A tryptophan on a loop is the landmark of this site on a bacterial DUF2489 domain-containing protein. Beside it, helices offer a hydrophobic patch and several acidic side chains.

The target sequence is: MSDDAIKLATKLLESDEDYLDNVIGLWRIGNNKYEQCWDTEFHVFGVIESDTDHLPLKHVRANCSPEFLAKVDKELAETIEFYRAEVISACNTILNQLKNV

The starting minibinder, 71 residues long, is: VNLAPLSYNEKGYFRVVAEVLRKGRERGDDPAEVAALLTRIARLFRALIDDPNDEDARRALRELLEEFFDR

Co-folded model of the target and the binder:
Amino acid sequence: MSDDAIKLATKLLESDEDYLDNVIGLWRIGNNKYEQCWDTEFHVFGVIESDTDHLPLKHVRANCSPEFLAKVDKELAETIEFYRAEVISACNTILNQLKNV
Amino acid sequence: VNLAPLSYNEKGYFRVVAEVLRKGRERGDDPAEVAALLTRIARLFRALIDDPNDEDARRALRELLEEFFDR
């Protein structure tokens, strides 16, 4: 549980590779940790999950045409920049909490 | 934004937050005003989760959202 959160938060701070899969992973961890997440360090991941539920995760992308992927990747890049400050803040909060245990 | 199928639960809350943030950015709304609106929205959603029959909270939430999105 804690090792997965450290890994995913670190990946989001390091690169945009697998962004949605990493965000969804952290959202699931938050839902397993708390009864509800809207006052938690996982809040932004829930917002992103709701804002991006029409975009393909990694396992779906293999079945998408290059033309479709170009469209969704442009939308994804804009979404990544839209939430960047909040995602960085949430990831740092998560990492700091796990170090202070 | 179509508010008629709004679910008064956690999923509905996060959908509304995403839509408010997007609309506020699109219109160039003052970020501080958007943040204050989201605080009120969160409080009203919690009230409705605690008491789904709170008709005053339901009305207040829908009026707040209609005012914001129809601005």
């Amino acid at each position: 549980m804690s090792d997965d959160a450290i890994k995913l938060a670190t990946k989001l701070l390091e690169s945009d590779e697998d962004y949605l899969d990493n965000v969804i992973g952290l959202w699931r961890i938050g839902n397993n940790k708390y009864e509800q997440c809207w006052d938690t360090e996982f809040h932004v991941f829930g917002v992103i999950e709701s804002d991006t539920d029409h975009l393909p995760l990694k396992h779906v992308r293999a079945n998408c045409s290059p033309e479709f992927l170009a469209k969704v990747d442009k939308e994804l890049a804009e979404t990544i920049e839209f939430y960047r400050a909040e995602v960085i803040s949430a990831c740092n909060t998560i990492l700091n909490q796990l170090k202070n245990v | 934004v179509n508010l008629a199928p709004l679910s008064y639960n956690e999923k509905g809350y996060f959908r509304v937050v995403a839509e408010v943030l997007r609309k506020g950015r699109e219109r160039g709304d003052d970020p501080a005003e958007v943040a204050a609106l989201l605080t009120r929205i969160a409080r009203l959603f919690r009230a409705l989760i605690d008491d789904p029959n709170d008709e005053d909270a339901r009305r207040a939430l829908r009026e707040l959202l209609e005012e914001f999105f129809d601005r």

Every structure here is predicted, and every effect comes from a computed assessment of the interface rather than a measurement.

The binder's first helix lies along the target's helices, while its second meets the loop at target Trp38. Each step mutates the best design so far, called the reference.

What happens with R15Q and A18N, both in the first helix? Predicted affinity decreases sharply. Binder Arg15 hydrogen-bonds with target Ser50 and forms a salt bridge with Asp53, while binder Ala18 rests against target Asp51. Lost charge or added bulk could be responsible, but the variant cannot be placed reliably, so its contacts are unknown.

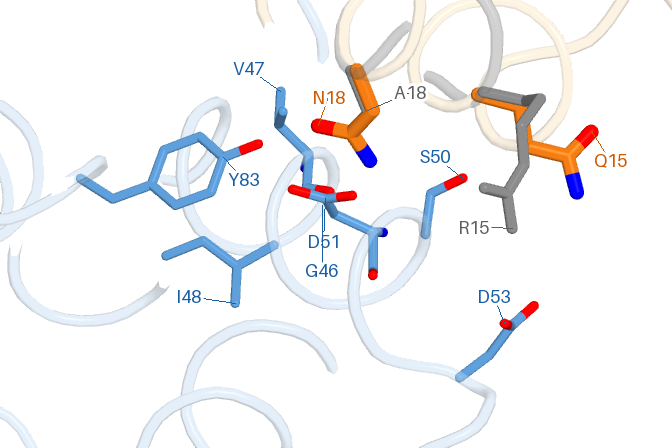
R15Q and A18N are overlaid on the reference pose near target Ser50, Asp51 and Asp53, with old side chains gray, new ones orange and target residues blue. Here and below, any dashes link polar atoms that lie close in one sampled model; a bond that most other predictions lack is treated as absent in the text.

How do R15E, R25M and F45W fare? They bring a large decrease in predicted affinity and no dependable pose. Glutamate would face the like charge of target Asp53, and the other mutations alter residues that lean on target Phe82 and Trp38.

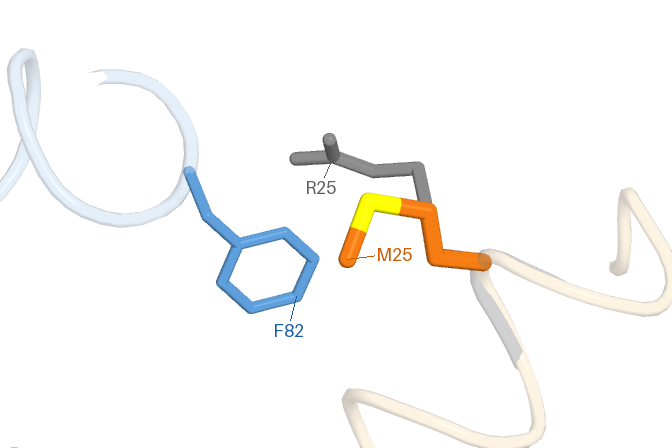
R25M is overlaid on the reference pose beside target Phe82.

What about E10A and R25A, also in the first helix? Predicted affinity increases, and this design becomes the reference. Binder Glu10 only grazes the target, whereas Ala10 settles against target Trp38, plausibly suiting the ring better than a carboxylate does. Binder Ala25 retains contact with target Phe82, and binder Arg22 gains a salt bridge to target Glu78. Neither mutation can be credited alone.

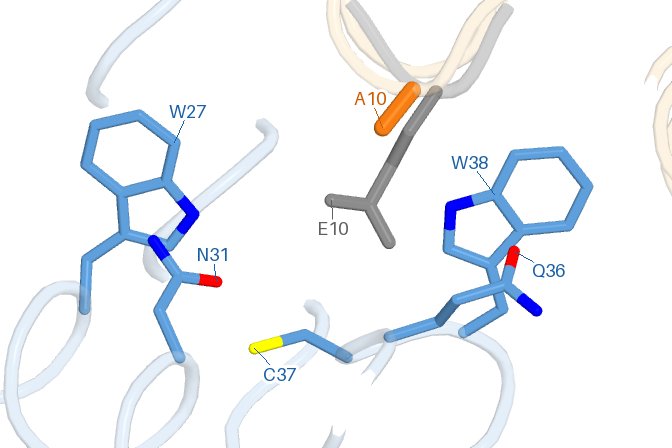
E10A is shown with target Trp27, Asn31, Gln36 and Trp38.

What follows from A10E with R46V? Predicted affinity falls steeply, leaving the pose uncertain. Binder Arg46, in the second helix, now only brushes target Gln36 and Trp38. Undoing the alanine's fit against that tryptophan is a plausible cause, though valine may contribute.

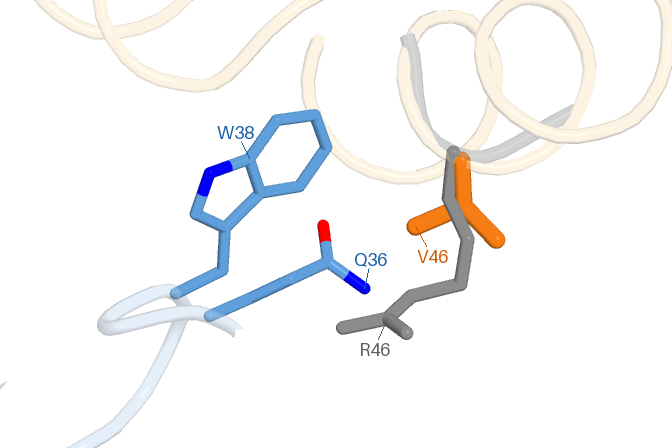
R46V is superimposed on the reference near target Gln36 and Trp38.

How does the aromatic set R15Y, A42W and F45W do? There is a large drop in predicted affinity, with no trustworthy placement. Tyrosine cannot replace the salt bridge to target Asp53, and the new tryptophans on the second helix might crowd target Trp38.

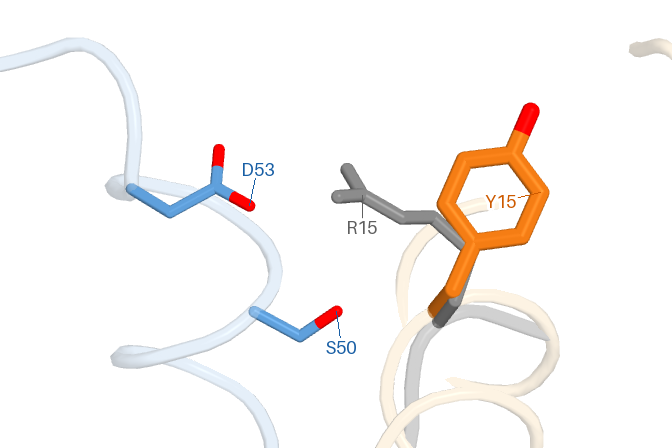
R15Y is laid onto the reference pose by target Ser50 and Asp53.

What comes of F14Y, R15H and A25L? Predicted affinity decreases greatly, and the complex is poorly defined. Binder Phe14 nestles among target Cys37, Trp38, His43, Gly46 and Val47, where tyrosine adds a hydroxyl. Leucine adds bulk by target Phe82, and the short, mostly neutral histidine probably gives up the pairing with target Asp53. These effects cannot be separated here.

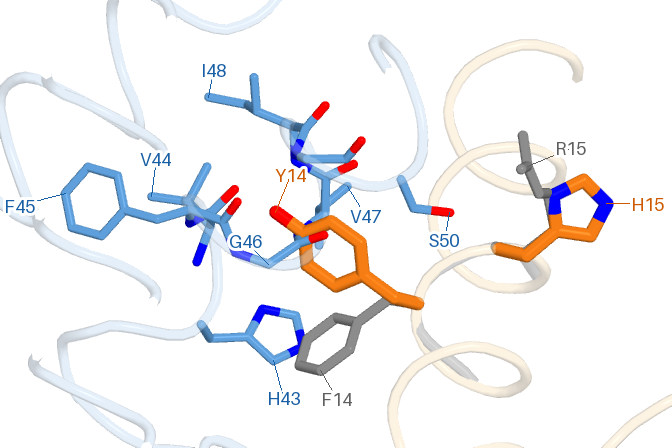
F14Y and R15H are overlaid on the reference near target His43, Gly46, Val47 and Ser50.

And F14L, R46Q and I49L? The result is much lower predicted affinity, without a credible pose. Leucine lacks the flat ring that binder Phe14 presents to the hydrophobic patch, and the second-helix mutations may disturb the fit around target Trp38.

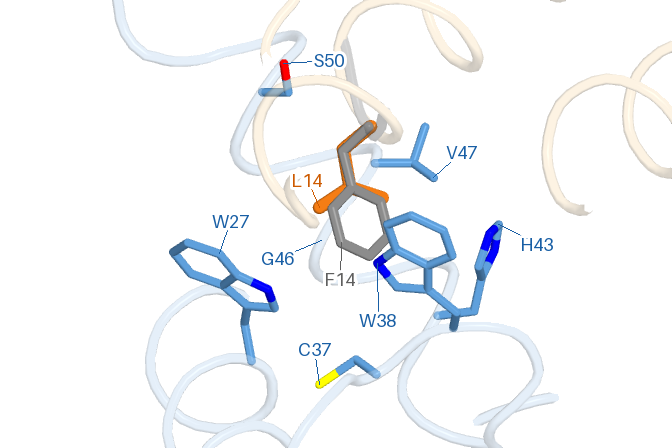
F14L is placed in the reference pose among target Trp38, His43, Gly46 and Val47.

What do Y13V, F14T and A18Y do together? They lower predicted affinity sharply, and no reliable arrangement emerges. Binder Tyr13 lies against target Trp38 and His43 and hydrogen-bonds to the histidine. Shrinking it and its aromatic neighbour probably leaves gaps, while the new tyrosine may crowd target Asp51.

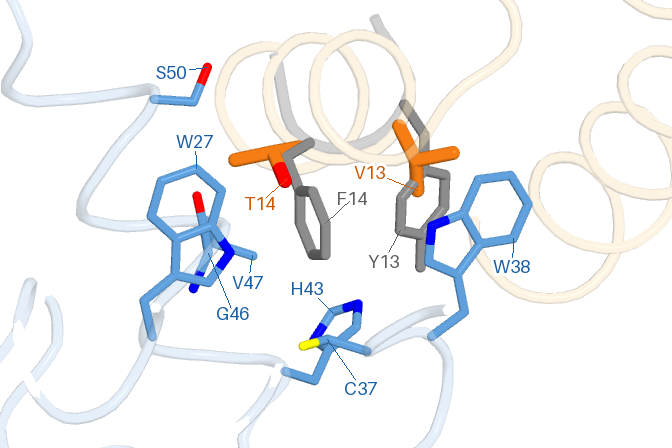
Y13V and F14T are superimposed on the reference near target Trp38, His43 and Val47.

What is the effect of A10R, Y13H and A42E? Predicted affinity drops far below the reference, and the new contacts are uncertain. All three positions border target Trp38. Arginine may be too large for alanine's place, histidine offers less surface than tyrosine, and glutamate could repel target Asp39.

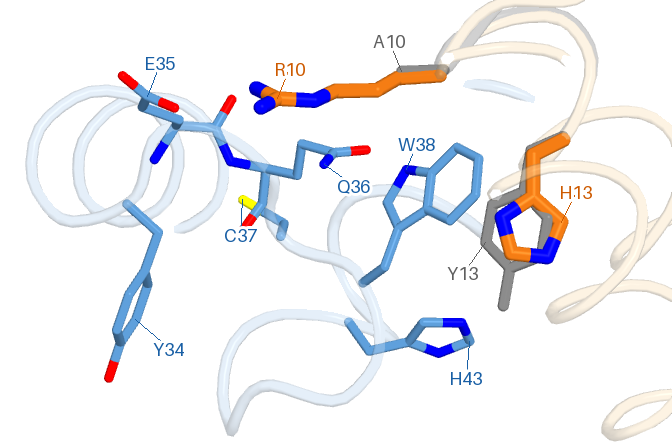
A10R and Y13H are overlaid on the reference beside target Gln36, Trp38 and His43.

How does the binder respond to R15F, L21Y and R22L? Its predicted affinity decreases steeply, with no settled pose. Binder Arg22 pairs with target Asp51 and Glu78, hydrogen-bonds to Thr79 and touches Phe82, which binder Leu21 also meets. Replacing both arginines with hydrophobic residues likely leaves the target's acids without partners.

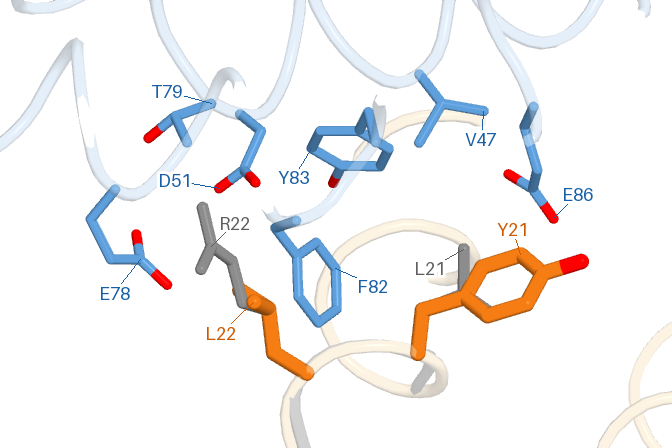
L21Y and R22L are laid onto the reference near target Asp51, Glu78 and Phe82.

What about R22M, A42W and R46Y? A large loss of predicted affinity follows, and placement is unreliable. Methionine resembles arginine's stalk but cannot form salt bridges with target Asp51 and Glu78. The added rings may also obstruct the target's Trp38 loop.

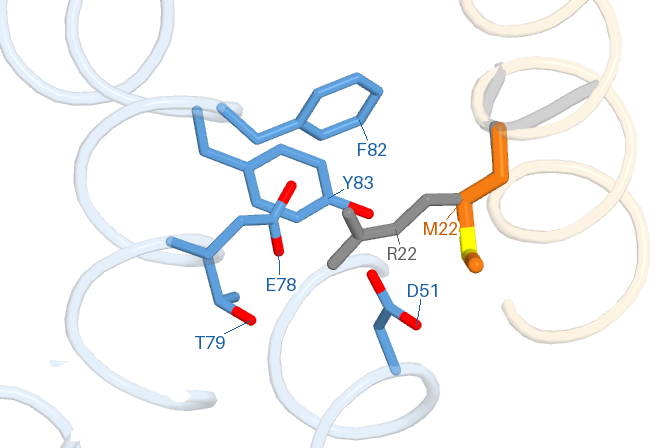
R22M is overlaid on the reference by target Asp51, Glu78 and Thr79.

What if the arginines become amides, through R15Q and R22N? Predicted affinity falls heavily, and the binder finds no convincing position. Amides can hydrogen-bond but are shorter and uncharged, suggesting that polarity alone does not satisfy target Asp51, Asp53 and Glu78.

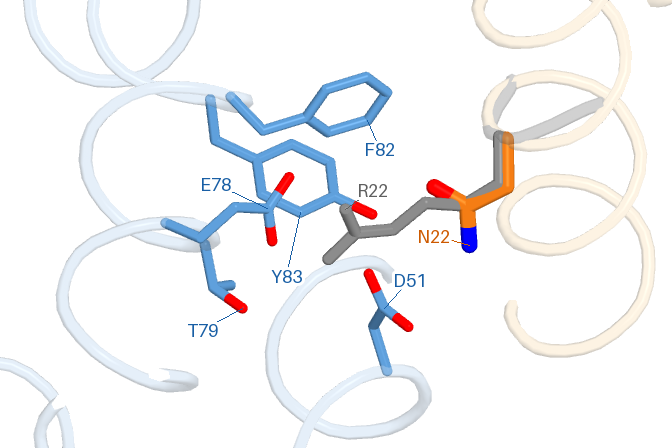
R22N is superimposed on the reference near target Asp51, Glu78 and Thr79.

Where do F14D and F45A lead? Predicted affinity is greatly reduced, and the pose is doubtful. Aspartate would put a charge into the hydrophobic patch around target Val47, while alanine removes a binder ring that rests on target Trp38.

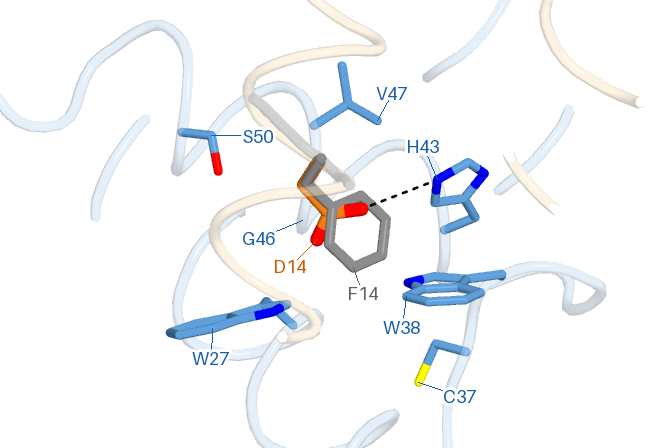
F14D is shown with target Trp38, His43, Gly46 and Val47.

What results from F14Y, L21R and A42K? Predicted affinity increases, and all three pass into the new reference. Binder Arg21 keeps leucine's contact with target Phe82, adds Tyr83 and forms a salt bridge with Glu86. Where binder Ala42 scarcely reaches target Trp38, lysine lies against it, hydrogen-bonds to its backbone and pairs with target Asp39.

Binder Tyr14 stays on target Trp38, Gly46 and Val47 but loses Cys37 and His43. The new charge pairs plausibly drive the gain, though neither is isolated. Since tyrosine is tolerated here, its earlier setback may reflect the accompanying R15H or A25L.

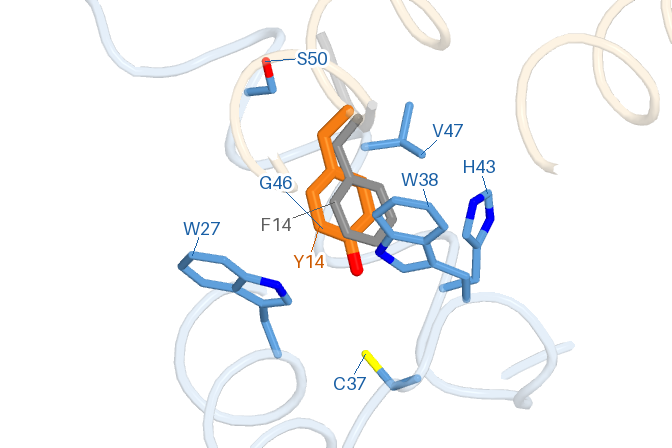
F14Y is shown among target Trp27, Trp38, Gly46 and Val47.

How do R15N and R22N fare in this background? They cause a steep decrease in predicted affinity, with no dependable pose. In this reference, binder Arg15 holds only a hydrogen bond from its backbone to target Ser50, so losing binder Arg22's salt bridges may matter more.

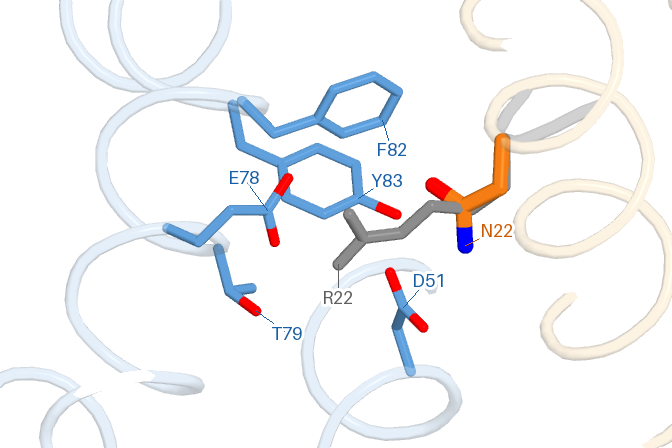
R22N is laid onto the reference pose beside target Asp51, Glu78 and Phe82.

What happens with R21I, R22P and K42I? Predicted affinity decreases sharply, leaving the complex ill defined. The mutations remove the charges that pair with target Glu86, Asp51, Glu78 and Asp39. Proline, lacking a backbone amide hydrogen, may also distort the first helix.

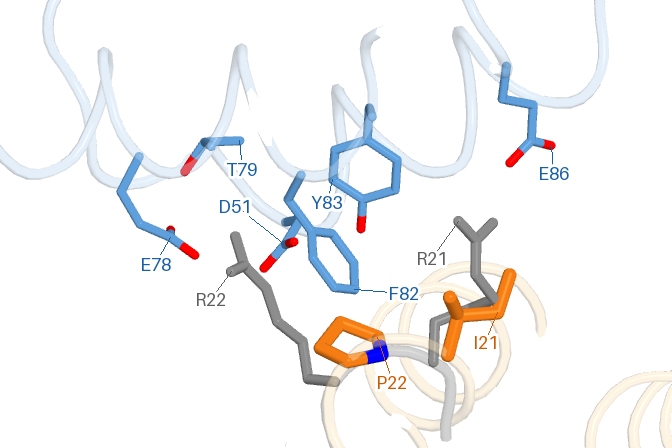
R21I and R22P are overlaid on the reference near target Glu78, Phe82 and Glu86.

And Y13R with R22P? Again predicted affinity is far lower and the pose uncertain. Besides the likely cost of proline, the binder gives up the ring that meets target Trp38 and His43.

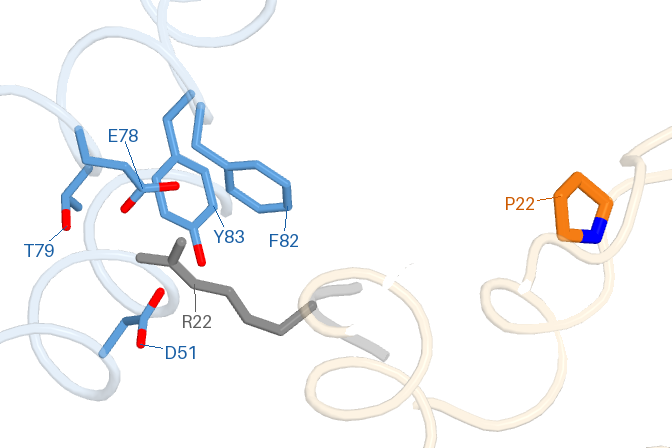
R22P is superimposed on the reference by target Asp51, Glu78 and Thr79.

What do V1L, at the binder's amino terminus, and D50A, in its second helix, do? Predicted affinity increases, and both are kept. Neither position touches the target consistently, before or after. Elsewhere, binder Tyr14 gains contact with target Trp27, and binder Arg46 hydrogen-bonds to target Gln36, but the contacts do not explain how these mutations help.

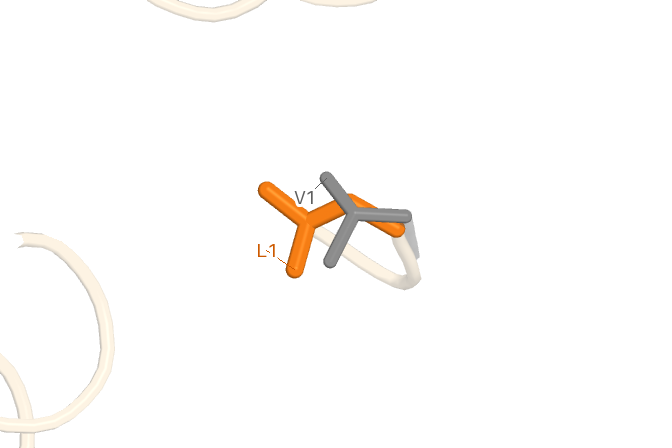
V1L is shown with no target residue close enough to draw.

Which design comes out best? It is this last reference, carrying V1L, E10A, F14Y, L21R, R25A, A42K and D50A. Its predicted affinity is far above the starting design's, and its interface is modelled with confidence.

Its sequence is: LNLAPLSYNAKGYYRVVAEVRRKGAERGDDPAEVAALLTRIKRLFRALIADPNDEDARRALRELLEEFFDR

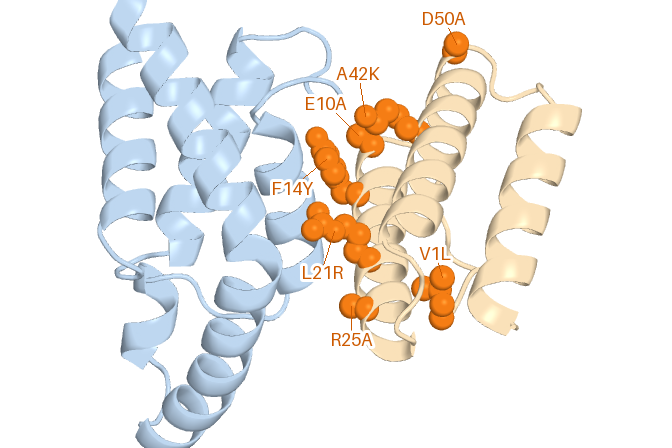
The final complex has the target in pale blue, the binder in pale orange and the side chains that differ from the start as orange spheres.

What does this target want from a binder? The predictions favor a hydrophobic cradle for target Trp38, built from binder Tyr13, tyrosine or phenylalanine at 14, Phe45 and Ile49, with binder Val17 nearby on target Val47. Alanine suits binder positions 10, 18 and 25. Around this core they favor long, positive side chains: binder Arg15 for target Asp53, Arg21 for Glu86, Arg22 for Asp51 and Glu78, and Lys42 and Arg46 for Asp39.

They disfavor designs that replace binder Tyr13, Arg15 or Arg22, remove the ring at 14, enlarge position 18, put tryptophan at 42 or 45, or place proline in the first helix. Because every step combines mutations, these preferences are inferred from patterns rather than established residue by residue.